The target is a MORN repeat protein from Flavobacteriaceae.

Target sequence: MKKLILLLIILTSCKSNSQDIKEIKYSDLDIIISKDSAMVFSVNNKLLNGKYKFIYEGSTHYALGKFVDGRGEGKSEYYIDGMLKGTNELQNGLQNDLSIIYDKTGEVKWKIEMVNGKKHGLCWTKDVGEEYYIMDKKVTKEEFEDYEQNKKRQ

Starting minibinder: MEEFELDEDEEVDEDEIEYFGNPDALVFAYSLAKNKELKEYAVELLQKGKKGFSKEEAKEAARLIKKILK

Computed backbone of the complex, before any changes:
């Protein structure tokens, strides 16, 4: 009897351990650009901290993100009609690692490798194919490979 | 070499306006913009459309995002 009751309590505790996600109307947000080109978000003069859902009244569009002192941190996502349309990976409010944009059918349309808010590496698009970048400068595949080889020698 | 700006912004159709013509899409695309001018214009549109994008603002946001993704 006591062991069964304890198991039920543990199960209910695990199920109820969801994180709070604060809903915010886009109209209530203040956005500024920092000197390092990150967006910094606040509401009522307080920097955002925690998980948020940005919404528009009467719209099926919304975004999900996590913030530390107003700067995006970790994965962010946006949705239209309940379908995922884009993902970013953020570090200190700057795009870092992979950005993905999906088409209307839910297939990948763009895949963009990023370093600290700049295109760097392979950028693939469904309509164009492969492109390569070194810190926002479009380069040839060969130039990118040479750049990466020279980095290894250091 | 003379710097000049091209007024070659691609036209956007209704599907593109629906897809890109919203603040969430513009916040996402901000990170992909490769220069300061594009980033500043994105935030300008976001501030103008605080109470919701008008039809004109949605169209302009979609144009900007298409330019960023090129």
């Amino acid at each position: 009897m006591k062991k069964l009751i304890l198991l039920l309590i543990i199960l209910t505790s695990c199920k109820s351990n969801s994180q709070d996600i604060k809903e915010i109307k886009y109209s209530d947000l203040d956005i500024i650009i920092s000197k390092d080109s990150a967006m910094v978000f606040s509401v009522n003069n307080k920097l955002l901290n925690g998980k948020y859902k940005f919404i528009y009244e009467g719209s099926t569009h919304y975004a999900l993100g996590k913030f530390v002192d107003g700067r995006g941190e970790g994965k962010s996502e946006y949705y239209i009609d309940g379908m995922l349309k884009g993902t970013n990976e953020l570090q200190n409010g700057l795009q870092n690692d992979l950005s993905i944009i999906y088409d209307k059918t839910g297939e990948v349309k763009w895949k963009i490798e990023m370093v600290n808010g700049k295109k760097h590496g392979l950028c693939w698009t469904k309509d164009v194919g492969e492109e390569y970048y070194i810190m926002d400068k479009k380069v040839t595949k060969e130039e990118f490979e040479d750049y990466e080889q020279n980095k290894k020698r250091q | 070499m003379e710097e000049f700006e091209l007024d070659e912004d691609e036209e956007v159709d209704e599907d593109e306006i629906e897809y890109f013509g919203n603040p969430d899409a513009l916040v996402f695309a901000y990170s992909l913009a490769k220069n300061k001018e594009l980033k500043e214009y994105a935030v300008e549109l976001l501030q103008k459309g605080k109470k919701g994008f008008s039809k004109e603002e949605a169209k302009e946001a979609a144009r900007l995002i298409k330019k960023i993704l090129k």

All structures and binding outcomes here are computed, not measured.

## Variant 1

Q: How do Y19E in the binder's first helix and D24F in its second affect the starting design?

A: The pair comes out ahead in the prediction, making this variant the current lead. Phe24 gives up Asp24's hydrogen bond to the backbone of target Tyr62, but keeps its neighbours and also reaches target Tyr26, Phe54, Ile55, Tyr56 and His61. This aromatic-rich pocket probably suits a ring better than a charge. Glu19 loses Tyr19's contacts with target Lys85 and Asp103 and its bond to the Tyr102 backbone. Neither edit can be credited alone.

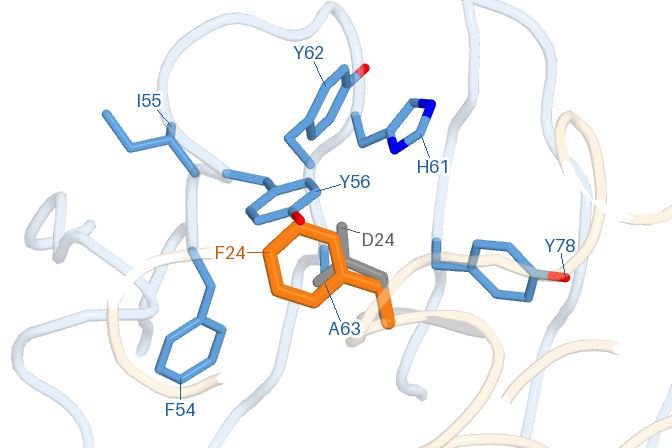
D24F, with the old side chain gray, the new one orange, and target residues including Phe54, Tyr56, Tyr62 and Tyr78 blue. Each close-up shows one of several predicted models, with close polar atoms joined by dashes; only those that persist from model to model count as bonds in the text.

## Variant 2

Q: What does F20Y, in the first helix, do to the current lead?

A: Predicted binding is about the same, and the edit is not kept. Either ring only grazes target Lys109, so the added hydroxyl seems to have little to act on.

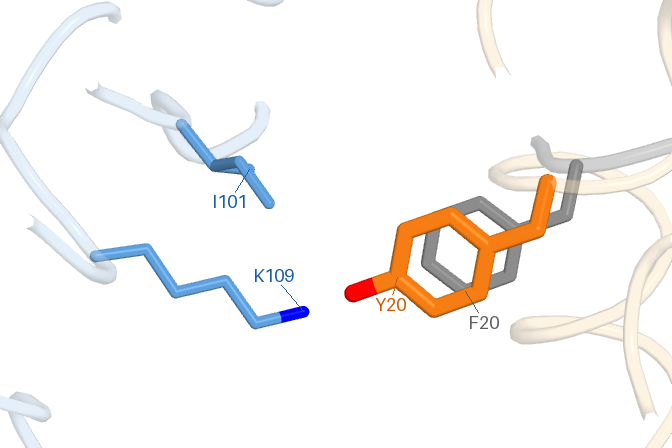
F20Y beside target Ile101 and Lys109.

## Variant 3

Q: How does F53P, in a binder loop, fare?

A: It underperforms in silico and is dropped. Pro53 rests against target Tyr56 but loses Phe53's backbone hydrogen bond to it. The binder shifts, and its Phe24 parts from target Tyr26 and Phe54. Proline restricts the backbone and lacks an amide hydrogen, either of which could unsettle this loop.

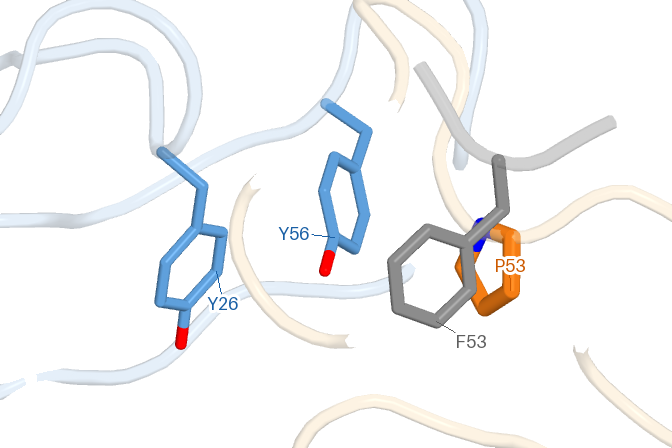
F53P with target Tyr26 and Tyr56.

## Variant 4

Q: What follows from A25V in the second helix?

A: The variant is a poorer predicted binder, so Ala25 stays. Both side chains meet target Tyr78, and valine finds no new partner, while binder Leu32 loses target Trp110. The branched side chain may fit this spot, or the helix itself, less comfortably.

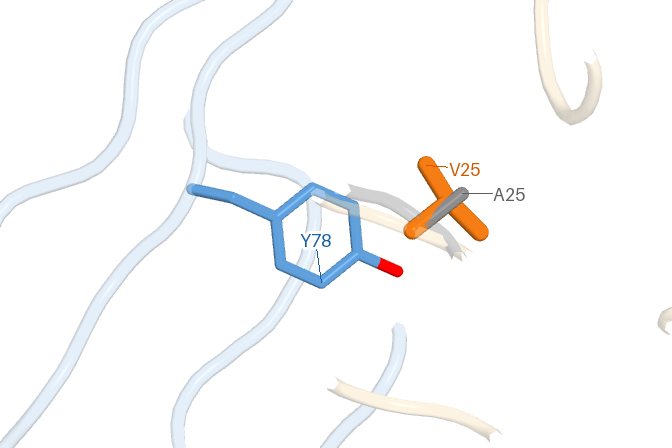
A25V next to target Tyr78.

## Variant 5

Q: How does P23F, early in the second helix, compare?

A: It comes out behind in the prediction and is discarded. Pro23 touches target Tyr26 and Tyr56, whereas Phe23 trades Tyr56 for Ile31. Binder Leu46 also loses both its packing and its backbone hydrogen bond with target Tyr26, which suggests that the larger ring crowds this corner.

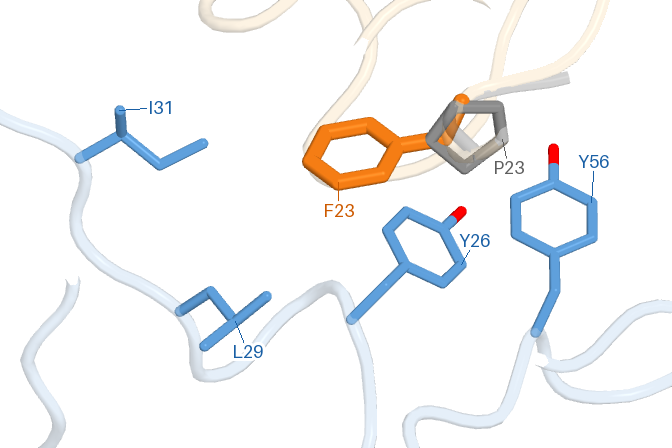
P23F among target Tyr26, Leu29, Ile31 and Tyr56.

## Variant 6

Q: What is the effect of L32N in the second helix?

A: It runs about level in silico, and the current lead stands. Leu32 lies against target Trp110 and Met114, while the polar Asn32 keeps only Trp110. The methionine contact apparently adds little.

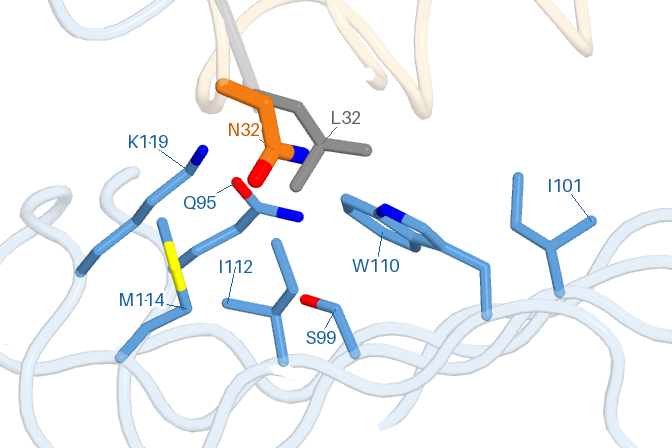
L32N with target residues including Trp110, Ile112 and Met114.

## Variant 7

Q: What happens with F28H, midway along the second helix?

A: The variant outperforms the current lead in silico and replaces it. His28 retains Phe28's contacts with target Tyr78, Gly86, Thr87, Asn88 and Ile101, and adds hydrogen bonds to Asn88 and the backbones of Thr87 and Ile100. Histidine likely suits this site because it offers a flat ring together with nitrogens for the surrounding polar groups. Binder Glu40 and Val43 also pick up target Ile33 and Ile31, respectively.

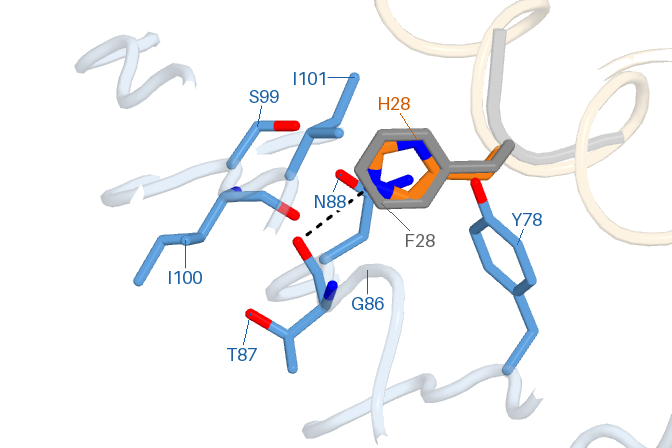
F28H amid target residues including Tyr78, Thr87, Asn88 and Ile100.

## Variant 8

Q: How do F24H and Y30R, both in the second helix, perform?

A: Together they are expected to hurt binding, and neither is kept. His24 bonds to the backbone of target Phe54 but loses Phe24's reach to target Tyr26 and Tyr56. Arg30 preserves Tyr30's bond to the target Ser37 backbone but no longer lies against Ile33 or Ser37. Both edits bring more polar groups to largely hydrophobic surfaces, so either could be responsible.

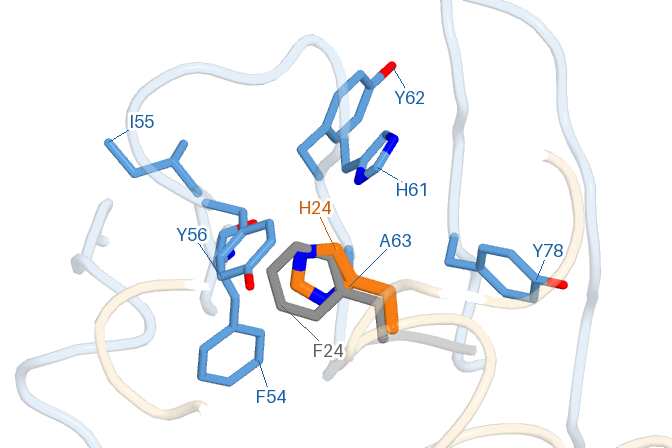
F24H with target residues including Phe54, Tyr56, Tyr62 and Tyr78.

## Variant 9

Q: What comes of E18D in the first helix with Y30K in the second?

A: This variant comes out far behind in the prediction and is dropped. Binder residue 18 only skims the target either way. Lys30 keeps target Ile33, Met39 and the Ser37 backbone bond, but loses the packing against Ser37, and binder Val43 leaves target Ile31. A flexible, charged chain may cover this patch poorly, though the edits are not separated and these modest changes do not explain so large a drop.

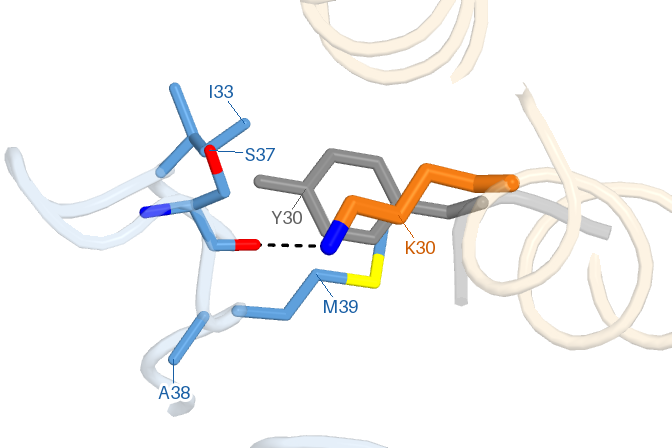
Y30K beside target Ile33, Ser37, Ala38 and Met39.

## Variant 10

Q: Where does H28Q, in the second helix, leave the design?

A: It is a poorer predicted binder, so His28 remains. Gln28 still hydrogen-bonds to target Thr87, Asn88 and Ile100 and adds Ser99, yet loses the ring's close fit against Gly86 and Thr87 and its own backbone bond to Asn88. Binder Glu40 and Val43 also lose target Ile33 and Ile31. With phenylalanine and glutamine both trailing histidine, the site seems to reward a ring and polarity together.

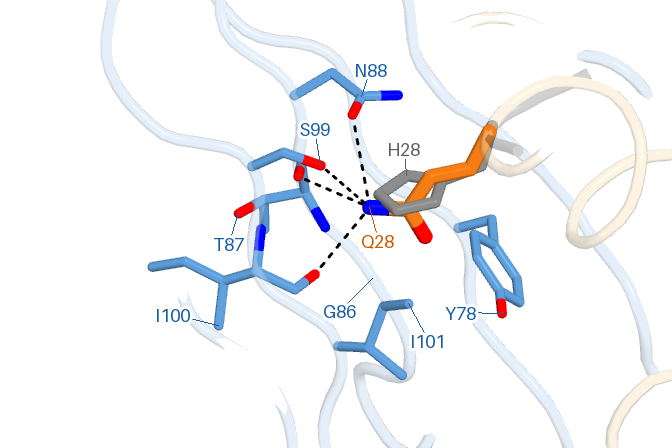
H28Q among target residues including Gly86, Thr87, Asn88 and Ser99.

## Variant 11

Q: What does Y30F do in the second helix?

A: The prediction is essentially unchanged, and Tyr30 stays. Without the hydroxyl, Phe30 loses the bond to the target Ser37 backbone, but still covers Ile33 and Met39 and adds Ala38. The ring may matter more than that bond, although binder Lys39 now bonds to the same backbone and could be compensating.

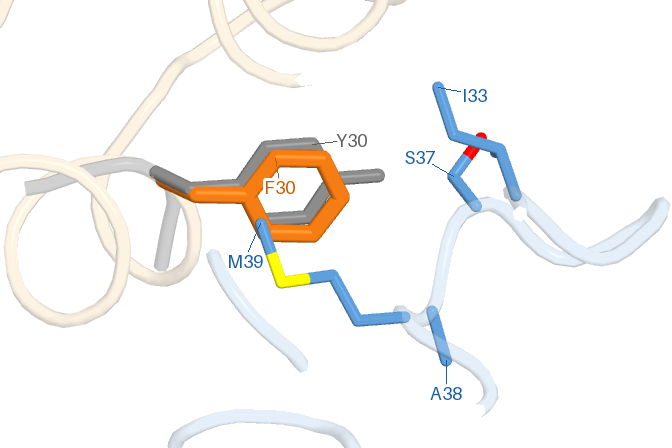
Y30F with target Ile33, Ser37, Ala38 and Met39.

## Variant 12

Q: How does K34Q, in the loop after the second helix, fare?

A: It roughly ties with the current lead in silico and is not adopted. Lys34 only brushes target Asp136, and Gln34 is similarly marginal near target Lys119 and Asp136, so the charge probably contributes little.

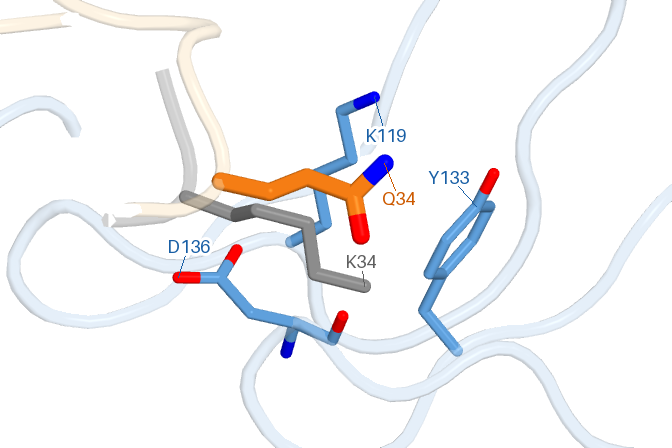
K34Q near target Lys119, Tyr133 and Asp136.

## Variant 13

Q: What results from combining P23Y and Y30F in the second helix?

A: The combination underperforms in silico and is set aside. Phe30 makes the same contacts as when it was neutral alone, which points to P23Y. Tyr23 keeps target Tyr26 but loses Tyr56, as does binder Phe24. Binder Leu46 again separates from target Tyr26, consistent with crowding by a large ring.

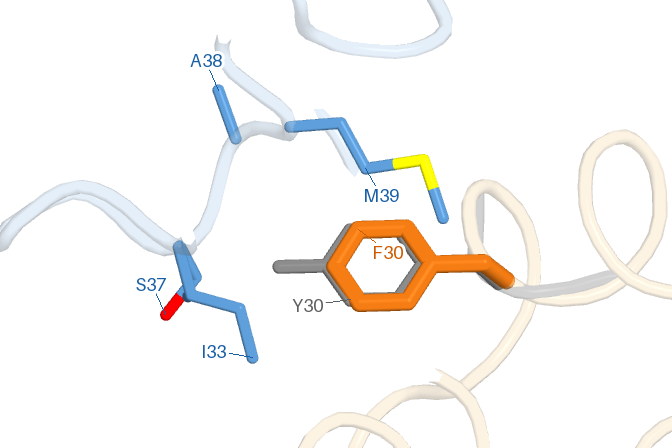
Y30F alongside target Ile33, Ser37, Ala38 and Met39.

## Variant 14

Q: How does P23F in the second helix perform with the loop edit F53Y?

A: The pair is expected to hurt binding, and the current lead holds. Phe23 keeps both of proline's partners this time, yet binder Leu46 still loses target Tyr26. Tyr53 lacks Phe53's backbone bond to target Tyr56. New backbone bonds from binder Gly49 and Gly52 to target Tyr26 apparently do not compensate, and the share due to F53Y is unknown.

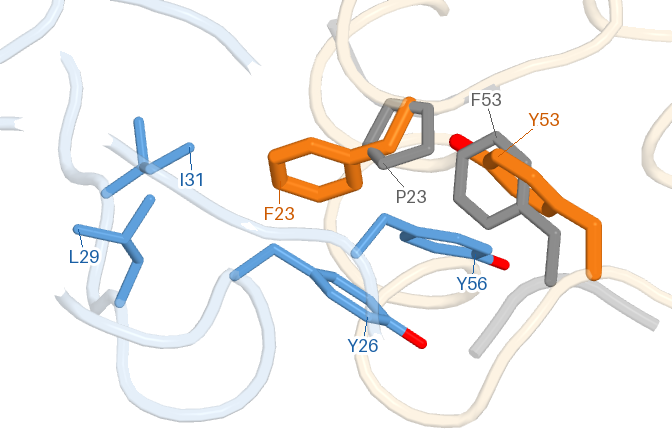
P23F and F53Y with target Tyr26, Leu29, Ile31 and Tyr56.

## Variant 15

Q: What about V27Y in the second helix with Q47I in the third?

A: The variant comes out behind in the prediction and is discarded. Tyr27 keeps Val27's contact with target Met39 and adds Phe41, but binder Tyr30 and Glu40 lose target Ile33, and binder Val43 loses target Ile31. The nonpolar Ile47 cannot replace Gln47's hydrogen bond to the target Ile31 backbone. The cost could lie in the rigid ring, the missing bond or both.

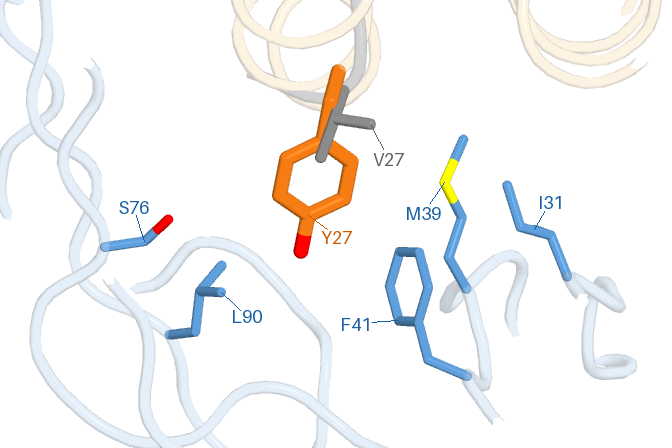
V27Y with target residues including Ile31, Met39 and Phe41.

## Variant 16

Q: How does V27M, in the second helix, compare?

A: It is a better predicted binder and becomes the current lead. Where Val27 meets only target Met39, Met27 also reaches Tyr26, Phe41 and Phe54. Binder Tyr30 gains target Ala38, and binder Phe53 gains target Tyr26. Methionine's long, flexible chain probably fills this hydrophobic space without displacing its neighbours.

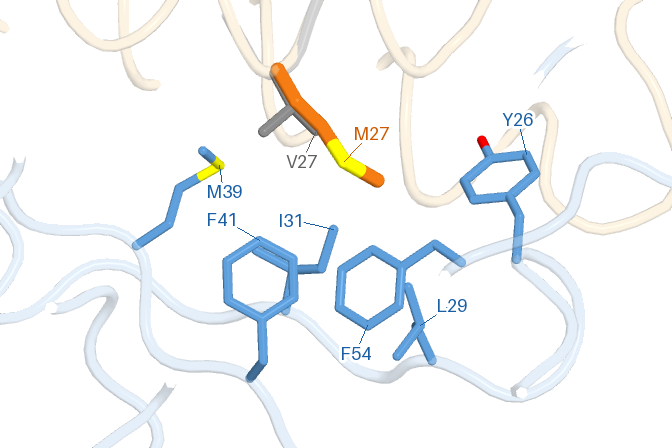
V27M among target residues including Tyr26, Met39, Phe41 and Phe54.

## What the predictions favor

The best design overall carries Y19E, D24F, V27M and F28H, and comes out far ahead of the start in the prediction, with a confidently modelled interface.

Final sequence: MEEFELDEDEEVDEDEIEEFGNPFALMHAYSLAKNKELKEYAVELLQKGKKGFSKEEAKEAARLIKKILK

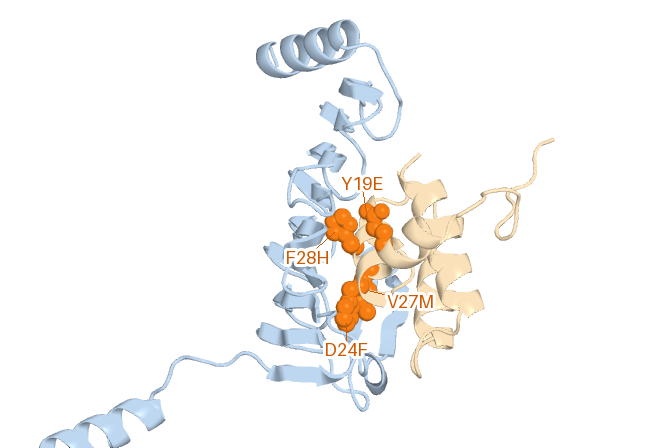
The final complex, with the target pale blue, the binder pale orange and the side chains that differ from the start as orange spheres.

The predictions favor an interface carried by the binder's second helix. Position 24 appears to suit a hydrophobic ring among target Phe54, Tyr56, Tyr62 and Tyr78, though it is never edited alone. Position 27 favors a long, flexible hydrophobic chain reaching target Phe41 and Phe54. Position 28 favors a polar ring that can bond to target Asn88 and the nearby backbone, and position 30 accepts tyrosine or phenylalanine over target Ile33 and Met39.

Around this core, binder Leu46, Gln47 and Phe53 hydrogen-bond to target Tyr26, Ile31 and Tyr56, respectively, while binder Glu19 and Lys50 form salt bridges with target Lys109 and Asp30. Binder positions 20, 32 and 34 tolerate the edits tried.

The predictions disfavor large rings at binder position 23, valine at 25, glutamine at 28 and proline at 53. Positive charge at 30 also looks worth avoiding, although that evidence comes only from paired edits.